Designing a minibinder against the cyclin Cdc13

The target is the N-terminal cyclin domain of Cdc13, the G2/mitotic-specific cyclin of the fission yeast Schizosaccharomyces pombe. Its binding site is a mostly helical surface edged by loops, and the binder is a 73-residue miniprotein. Every structure and every effect on binding described here is predicted by computation, not measured.

Target sequence: DIFEYLNELEIETMPSPTYMDRQKELAWKMRGILTDWLIEVHSRFRLLPETLFLAVNIIDRFLSLRVCSLNKLQLVGIAALFIASKYEEVMCPSVQNFVYMADGGYDEEEILQAERYILRVLEFNLA

Starting binder sequence: GISVKKFLWALAYIYSYFDPEKYEEVYELYLRSDDEEISEEEADIIIENAKPLRKAFSFDFLRHMVFSLAKDQ

The two are predicted to dock like this:
């Protein structure tokens, strides 16, 4: 009997409606973690508030269209801020500044590839 | 300080995305841990040395993630 099996062996590990609700809560938590970190980067680069708002918009739109694994979350944030900087700033920080903020996690090529991918997903519609 | 139990839970959660063997190791420590605390300095050392995670996240980002998850426990 599958009910008895679930009760005795797997009920602790089975996905449930509560599990799906926890995934939404954890996703919102991860978004908050990312945006908090981006606020710090934005401050260090002395970027315009418009740049941060656009970067967050890019992130939200991208994540609504694509699943992002946790190990790429920071890269998405870095690339989104780089895109937003190029759109809003008179003097955009170089990609090397963003590589520095990645602290060894991502190199220039990875950031540029993420930028191209995000722009393709958003169909180059930043406004 | 920070609760060892909450800290280990946060690390195990993050490791579950990267390294099943390390996840199991950390989760076992979590299950056996008590109401002990560690200092932020001790936590920083552990975070800095979390090699698979540091390949995906800067120290500052990983630290923020761990502490945020642990605080919400």
């Amino acid at each position: 009997d599958i009910f008895e099996y679930l009760n005795e062996l797997e009920i602790e590990t089975m996905p449930s409606p509560t599990y799906m609700d926890r995934q939404k809560e954890l996703a919102w938590k991860m978004r908050g973690i990312l945006t908090d970190w981006l606020i710090e980067v934005h401050s260090r680069f002395r970027l315009l508030p418009e740049t941060l708002f656009l970067a967050v918009n890019i992130i939200d739109r991208f994540l609504s269209l694509r699943v992002c694994s946790l190990n790429k979350l920071q890269l998405v944030g870095i690339a989104a801020l780089f895109i937003a900087s190029k759109y809003e700033e008179v003097m955009c920080p170089s990609v090397q500044n963003f590589v520095y903020m990645a602290d060894g996690g991502y190199d220039e090529e990875e950031i540029l590839q993420a930028e191209r991918y995000i722009l393709r997903v958003l169909e180059f519609n930043l406004a | 300080g920070i609760s060892v139990k909450k800290f280990l839970w946060a690390l195990a959660y993050i490791y579950s995305y990267f390294d099943p063997e390390k996840y199991e190791e950390v989760y076992e420590l979590y299950l056996r841990s008590d109401d002990e605390e560690i200092s932020e300095e001790e936590a920083d050392i552990i975070i800095e040395n979390a090699k698979p995670l540091r390949k995906a996240f800067s120290f500052d980002f990983l630290r923020h993630m761990v502490f945020s998850l642990a605080k919400d426990q």

At this site the target offers a hydrophobic patch that includes Met30, Ile33, Leu34, Trp37 and Leu70, alongside polar Asn71 and Gln74 and charged Lys29 and Asp103. The starting binder meets it with helix 4, the loop leading into that helix, and part of helix 1. Each trial edits the incumbent, meaning the best binder so far.

Trial 1. Changing arginine 54 to tyrosine and methionine 65 to glutamine is predicted to destabilize the complex. In the incumbent, loop residue Arg54 forms a salt bridge with target Asp103, while Met65 in helix 4 rests against target Met30, Ile33 and Leu70. The edited binder cannot be placed reliably. Losing the charge pair or putting a polar amide on a hydrophobic patch could each be responsible, and this trial cannot separate them.

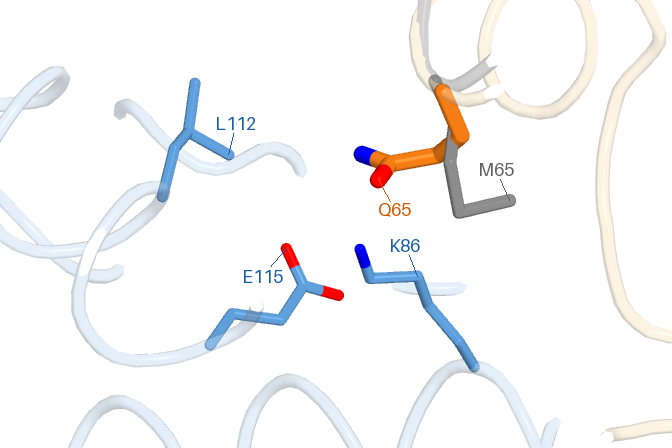
Methionine 65 to glutamine, with the old binder laid onto the new pose, the old side chain in gray, the new one in orange, and target Lys86, Leu112 and Glu115 in blue. These views use one predicted model apiece and draw its polar contacts as dashes; some don't hold up in repeat predictions, and the text doesn't count them.

Trial 2. The edit of tyrosine 17 to phenylalanine, in helix 1, is expected to help, and it enters the incumbent. Tyr17 lies against target Leu70; Phe17 keeps that contact and also reaches target Glu25. The residues differ only by a hydroxyl, which is costly to shield from water without a hydrogen-bond partner. Removing it may let the ring settle more comfortably.

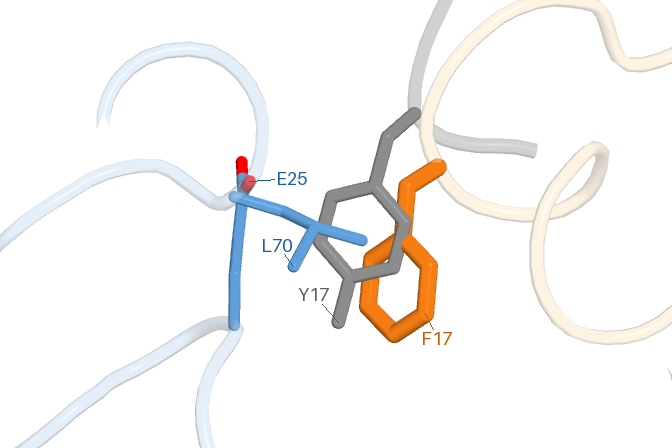
Tyrosine 17 to phenylalanine, with target Glu25 and Leu70.

Trial 3. In helix 4, leucine 69 to glutamate is predicted to destabilize the complex severely and is discarded. Leu69 makes a nonpolar contact with target Met30, whereas the glutamate variant has no dependable bound arrangement. A carboxylate needs water or polar partners, so it is probably a poor match for the methionine side chain.

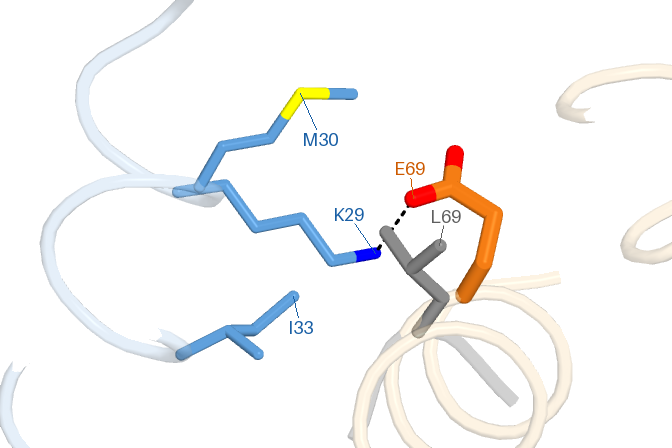
Leucine 69 to glutamate, with target Lys29, Met30 and Ile33.

Trial 4. Changing alanine 56 to asparagine is expected to hurt, though with some doubt, and the incumbent stays. Either residue at this loop position touches target Asn71 and makes a backbone hydrogen bond to target Tyr106. The variant even adds a salt bridge between binder Asp60 and target Arg44, so the contacts do not explain the likely loss.

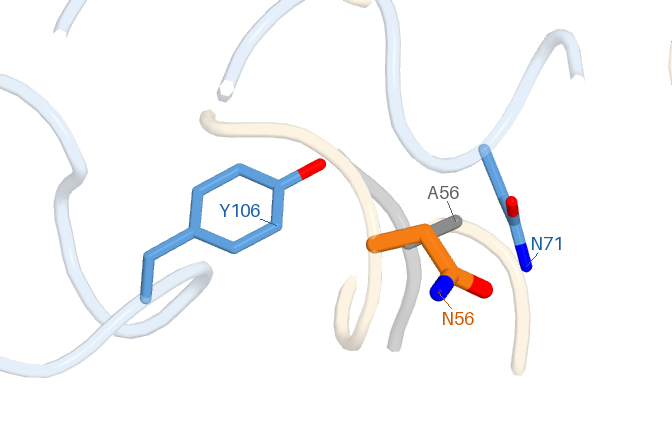
Alanine 56 to asparagine, with target Asn71 and Tyr106.

Trial 5. At the start of helix 4, phenylalanine 59 to lysine is predicted to stabilize the complex and is carried forward. Phe59 makes a backbone hydrogen bond to target Asp103, with no evident role for its ring, while Lys59 only grazes that aspartate. These contacts do not account for the gain. A positive charge may simply suit the acidic neighborhood better than an unused hydrophobic ring.

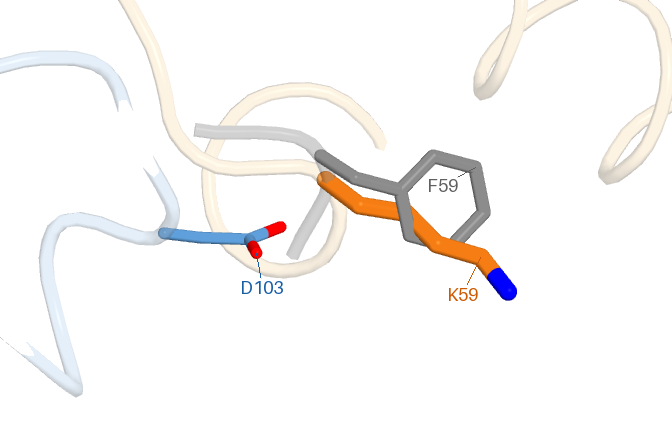
Phenylalanine 59 to lysine, with target Asp103.

Trial 6. Together, phenylalanine 57 to valine and methionine 65 to tryptophan are expected to hurt badly, and neither is kept. The incumbent's loop sets Phe57 against target Leu70 and Asn71, and its Met65 covers target Met30 and Ile33. After the edits, the binder's position is uncertain. Valine may leave a gap and tryptophan may crowd the patch, but their effects are mixed here.

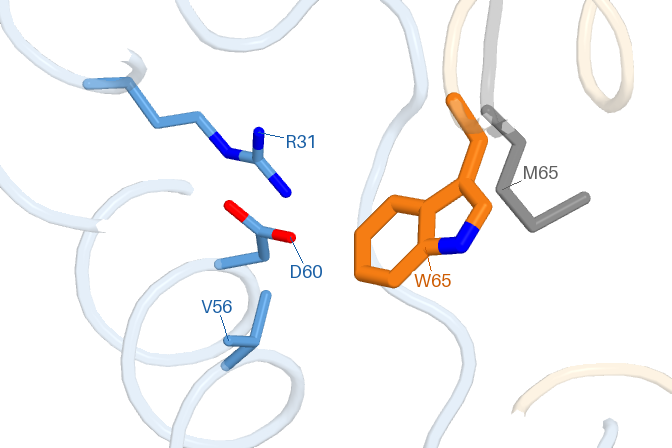
Methionine 65 to tryptophan, with the old binder overlaid on the new pose and target Arg31, Val56 and Asp60 drawn.

Trial 7. Pairing isoleucine 45 to leucine with histidine 64 to leucine is predicted to stabilize the complex, so both edits join the incumbent. Position 45, in helix 3, has no lasting target contact before or after. In helix 4, His64 touches target Trp37 and Glu40 and hydrogen-bonds to the latter; Leu64 keeps only the Trp37 contact. A nonpolar side chain on that ring may be worth more than the hydrogen bond, although the helix 3 edit could also contribute through the binder's own fold.

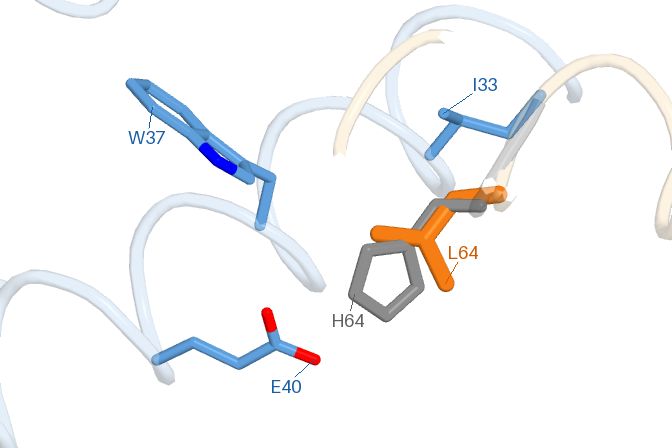
Histidine 64 to leucine, with target Ile33, Trp37 and Glu40.

Trial 8. Back in the loop, alanine 56 to threonine is expected to hurt and is set aside. The contact with target Asn71 and the backbone hydrogen bond to target Tyr106 both survive. Elsewhere, binder Asp72 gains packing against target Lys29, but binder Lys59 loses the backbone hydrogen bond it makes to target Asp103 in the current incumbent. Taken with the asparagine result, this suggests that the loop sits best with a small residue here.

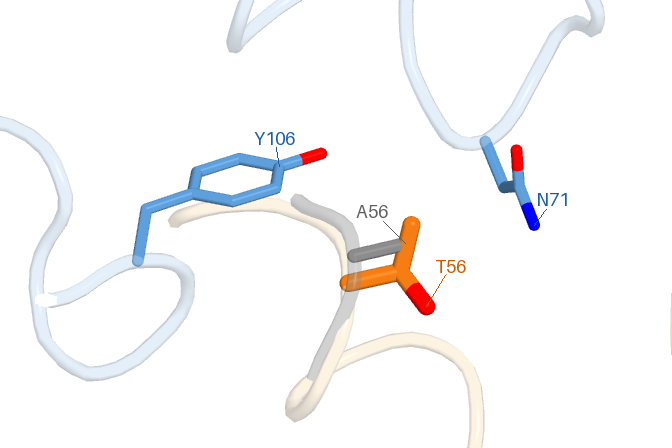
Alanine 56 to threonine, with target Asn71 and Tyr106.

Trial 9. Two helix 4 edits, lysine 59 to proline and alanine 70 to methionine, are predicted to destabilize the complex and are dropped. Pro59 touches target Asp103 without the backbone hydrogen bond, consistent with proline having no amide hydrogen to donate. Binder position 70 has no persistent target contact in either form. Binder Arg54 loses its salt bridge, Phe57 its contact with target Asn71, and Ser68 its hydrogen bond to target Lys29. New packing of binder Leu69 and Asp72 against that lysine apparently does not compensate.

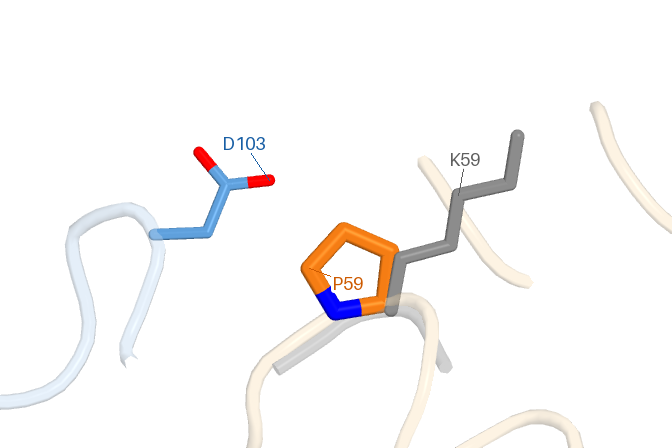
Lysine 59 to proline, with target Asp103.

Trial 10. Combining lysine 59 to proline with serine 68 to aspartate is expected to hurt, leaving the incumbent in place. Pro59 again trades the hydrogen bond for simple contact, and binder Arg54 and Phe57 suffer the same losses as before. In helix 4, Asp68 still touches target Ile33 and now bonds to target Lys29 through the backbone, but its charge lies near target Asp36. Binder Asp60 likewise approaches target Asp103, and binder Leu69 leaves target Met30. The repeated losses cast suspicion on proline, though it is never tested alone, and repulsion between acids may add to the cost.

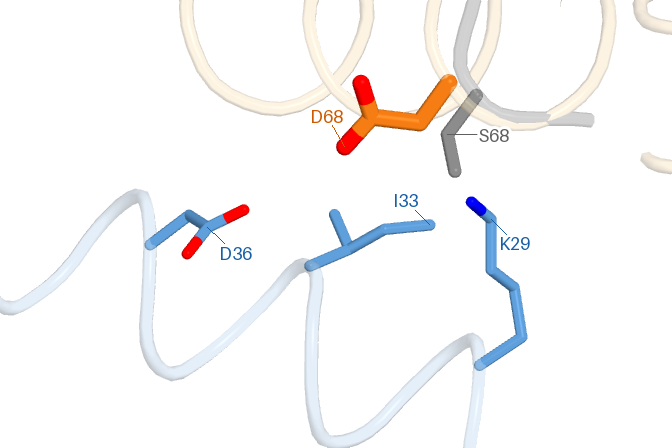
Serine 68 to aspartate, with target Lys29, Ile33 and Asp36.

Trial 11. Changing phenylalanine 18 to serine and phenylalanine 61 to arginine is predicted to destabilize the complex, and the pair is rejected. Phe18 in helix 1 leans on target Leu70 and Asn71, while Phe61 in helix 4 nestles among target Ile33, Leu34, Trp37 and Gln74. The variant docks differently, with Ser18 just brushing target Asp103 and Arg61 forming a salt bridge to target Asp36. One or both rings probably help hold the original orientation.

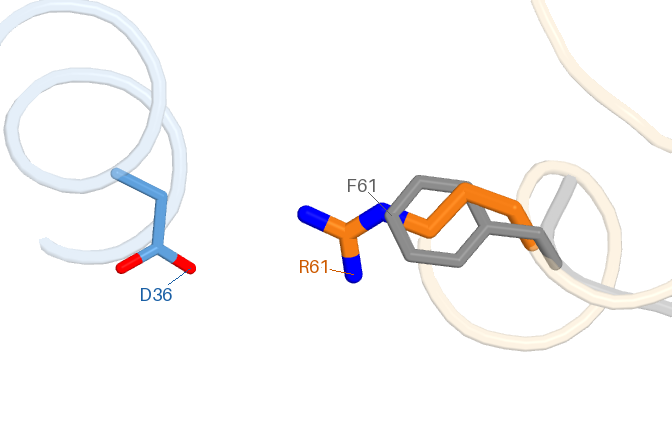
Phenylalanine 61 to arginine, with the old binder superimposed on the new pose and target Asp36 drawn.

Trial 12. The loop edit serine 58 to threonine is expected to hurt and is not retained. Both residues make backbone and side-chain hydrogen bonds to target Gln74, and threonine adds packing against target Gln74, Ala102 and Asp103. Binder Leu69 and Asp72 also gain packing against target Lys29, yet binder Lys59 loses its backbone bond to target Asp103. The extra methyl group may nudge the neighboring backbone out of position, so more contact need not mean a better fit.

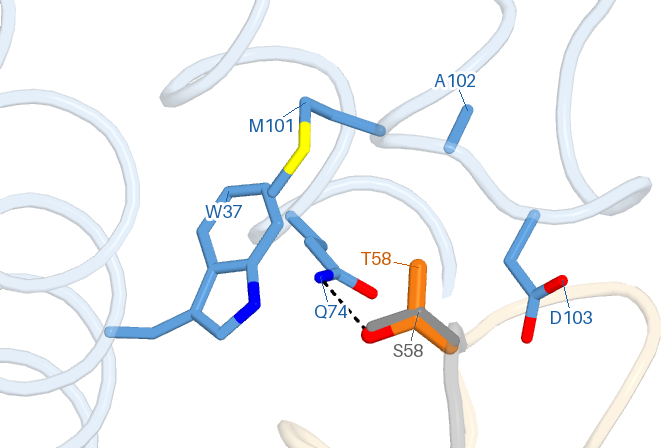
Serine 58 to threonine, with target Trp37, Gln74, Met101, Ala102 and Asp103.

Trial 13. With aspartate 60 to serine, in helix 4, predicted stability is essentially unchanged, and the incumbent stands. Asp60 scarcely reaches target Trp37, whereas Ser60 hydrogen-bonds to it. Such a bond may bring little net benefit when it merely replaces bonds to water.

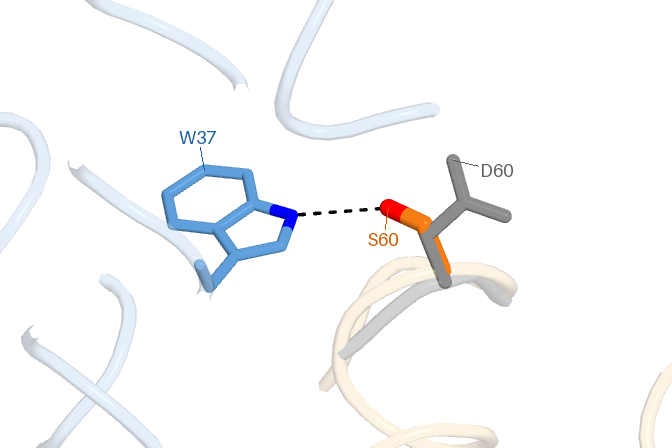
Aspartate 60 to serine, with target Trp37.

Trial 14. On its own, phenylalanine 57 to valine is predicted to destabilize the complex greatly and is discarded. The incumbent's ring spans target Leu70 and Asn71, and without it no trustworthy docking emerges. Valine is hydrophobic too, but probably too short to cover that surface. This edit alone could account for the large loss in trial 6, which leaves the effect of tryptophan at binder position 65 unresolved.

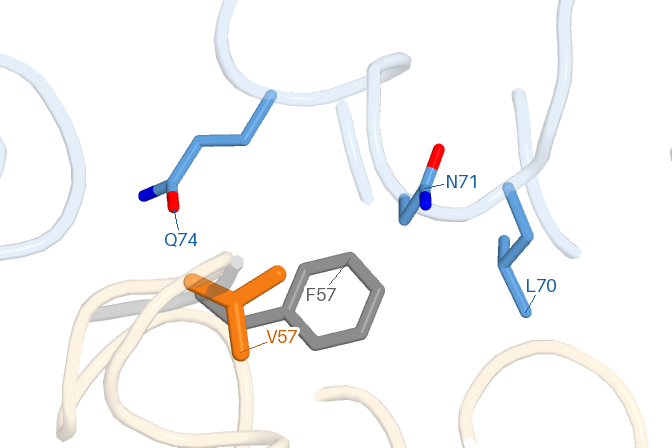
Phenylalanine 57 to valine, with target Leu70, Asn71 and Gln74.

Trial 15. The combination of alanine 56 to lysine and aspartate 72 to glutamine is expected to hurt severely, so the incumbent remains. Ala56 holds the loop against target Asn71 and Tyr106, and Asp72 in helix 4 forms a salt bridge with target Lys29. The variant cannot be positioned with confidence. A long lysine would conflict with the loop's apparent preference for a small residue, and neutral glutamine cannot form the salt bridge. Either or both may matter.

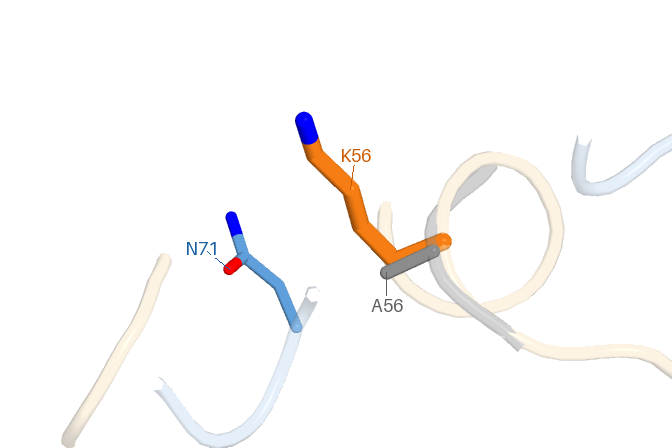
Alanine 56 to lysine, with the old binder laid onto the new pose and target Asn71 drawn.

Trial 16. Changing phenylalanine 57 to threonine is predicted to destabilize the complex sharply, and the edit is not adopted. Where Phe57 lies across target Leu70 and Asn71, threonine yields no reliable bound structure. Threonine and valine are similar in shape but differ in polarity, so their shared result points to the loss of the large aromatic ring.

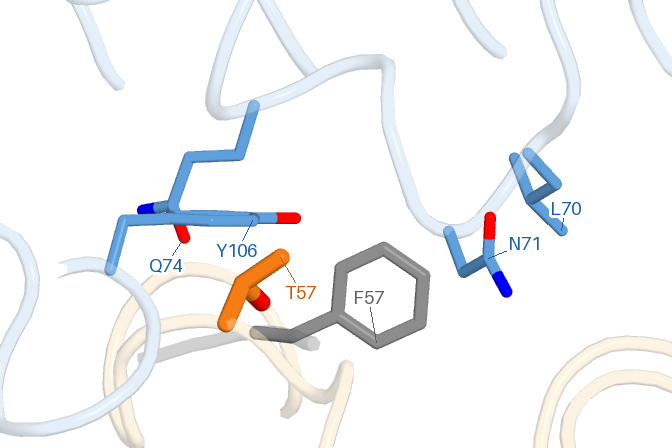
Phenylalanine 57 to threonine, with target Leu70, Asn71, Gln74 and Tyr106.

The best design overall is the incumbent from trial 7. It carries tyrosine 17 to phenylalanine, isoleucine 45 to leucine, phenylalanine 59 to lysine and histidine 64 to leucine. Together these edits are predicted to stabilize the complex greatly relative to the start, with moderate confidence in the modelled interface.

Final binder sequence: GISVKKFLWALAYIYSFFDPEKYEEVYELYLRSDDEEISEEEADLIIENAKPLRKAFSKDFLRLMVFSLAKDQ

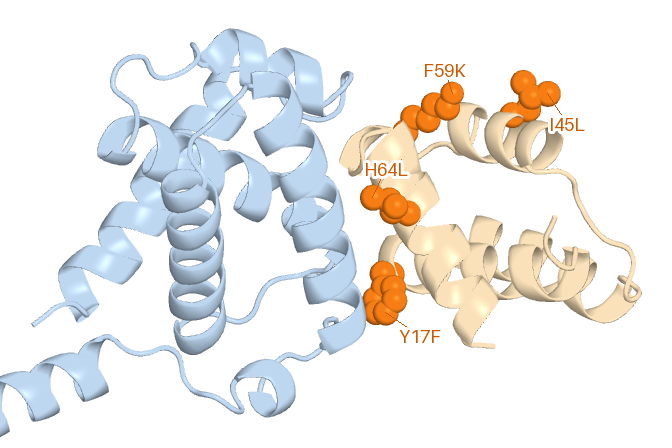
The whole final complex, with the target in pale blue, the binder in pale orange, and the side chains that differ from the start as orange spheres.

The predictions favor a binder that covers this target's hydrophobic patch with nonpolar side chains. The clearest cases are binder Phe57 on target Leu70 and Asn71, and binder Leu69 on target Met30. Binder Phe17 is preferred to tyrosine, while the support for binder Phe18, Phe61, Leu64 and Met65 comes from paired edits and is less certain.

Around that core, the predictions favor small residues at binder positions 56 and 58, hydrogen-bonded to target Tyr106 and Gln74, and lysine at position 59 beside target Asp103. The best design also keeps salt bridges from binder Arg54 and Asp72 to target Asp103 and Lys29, while binder position 60 accepts aspartate or serine. The binder changes to avoid are shrinking residue 57, enlarging residue 56 or 58, and placing charge on the hydrophobic patch, and probably also proline at 59 or an acid at 68, near target Asp36.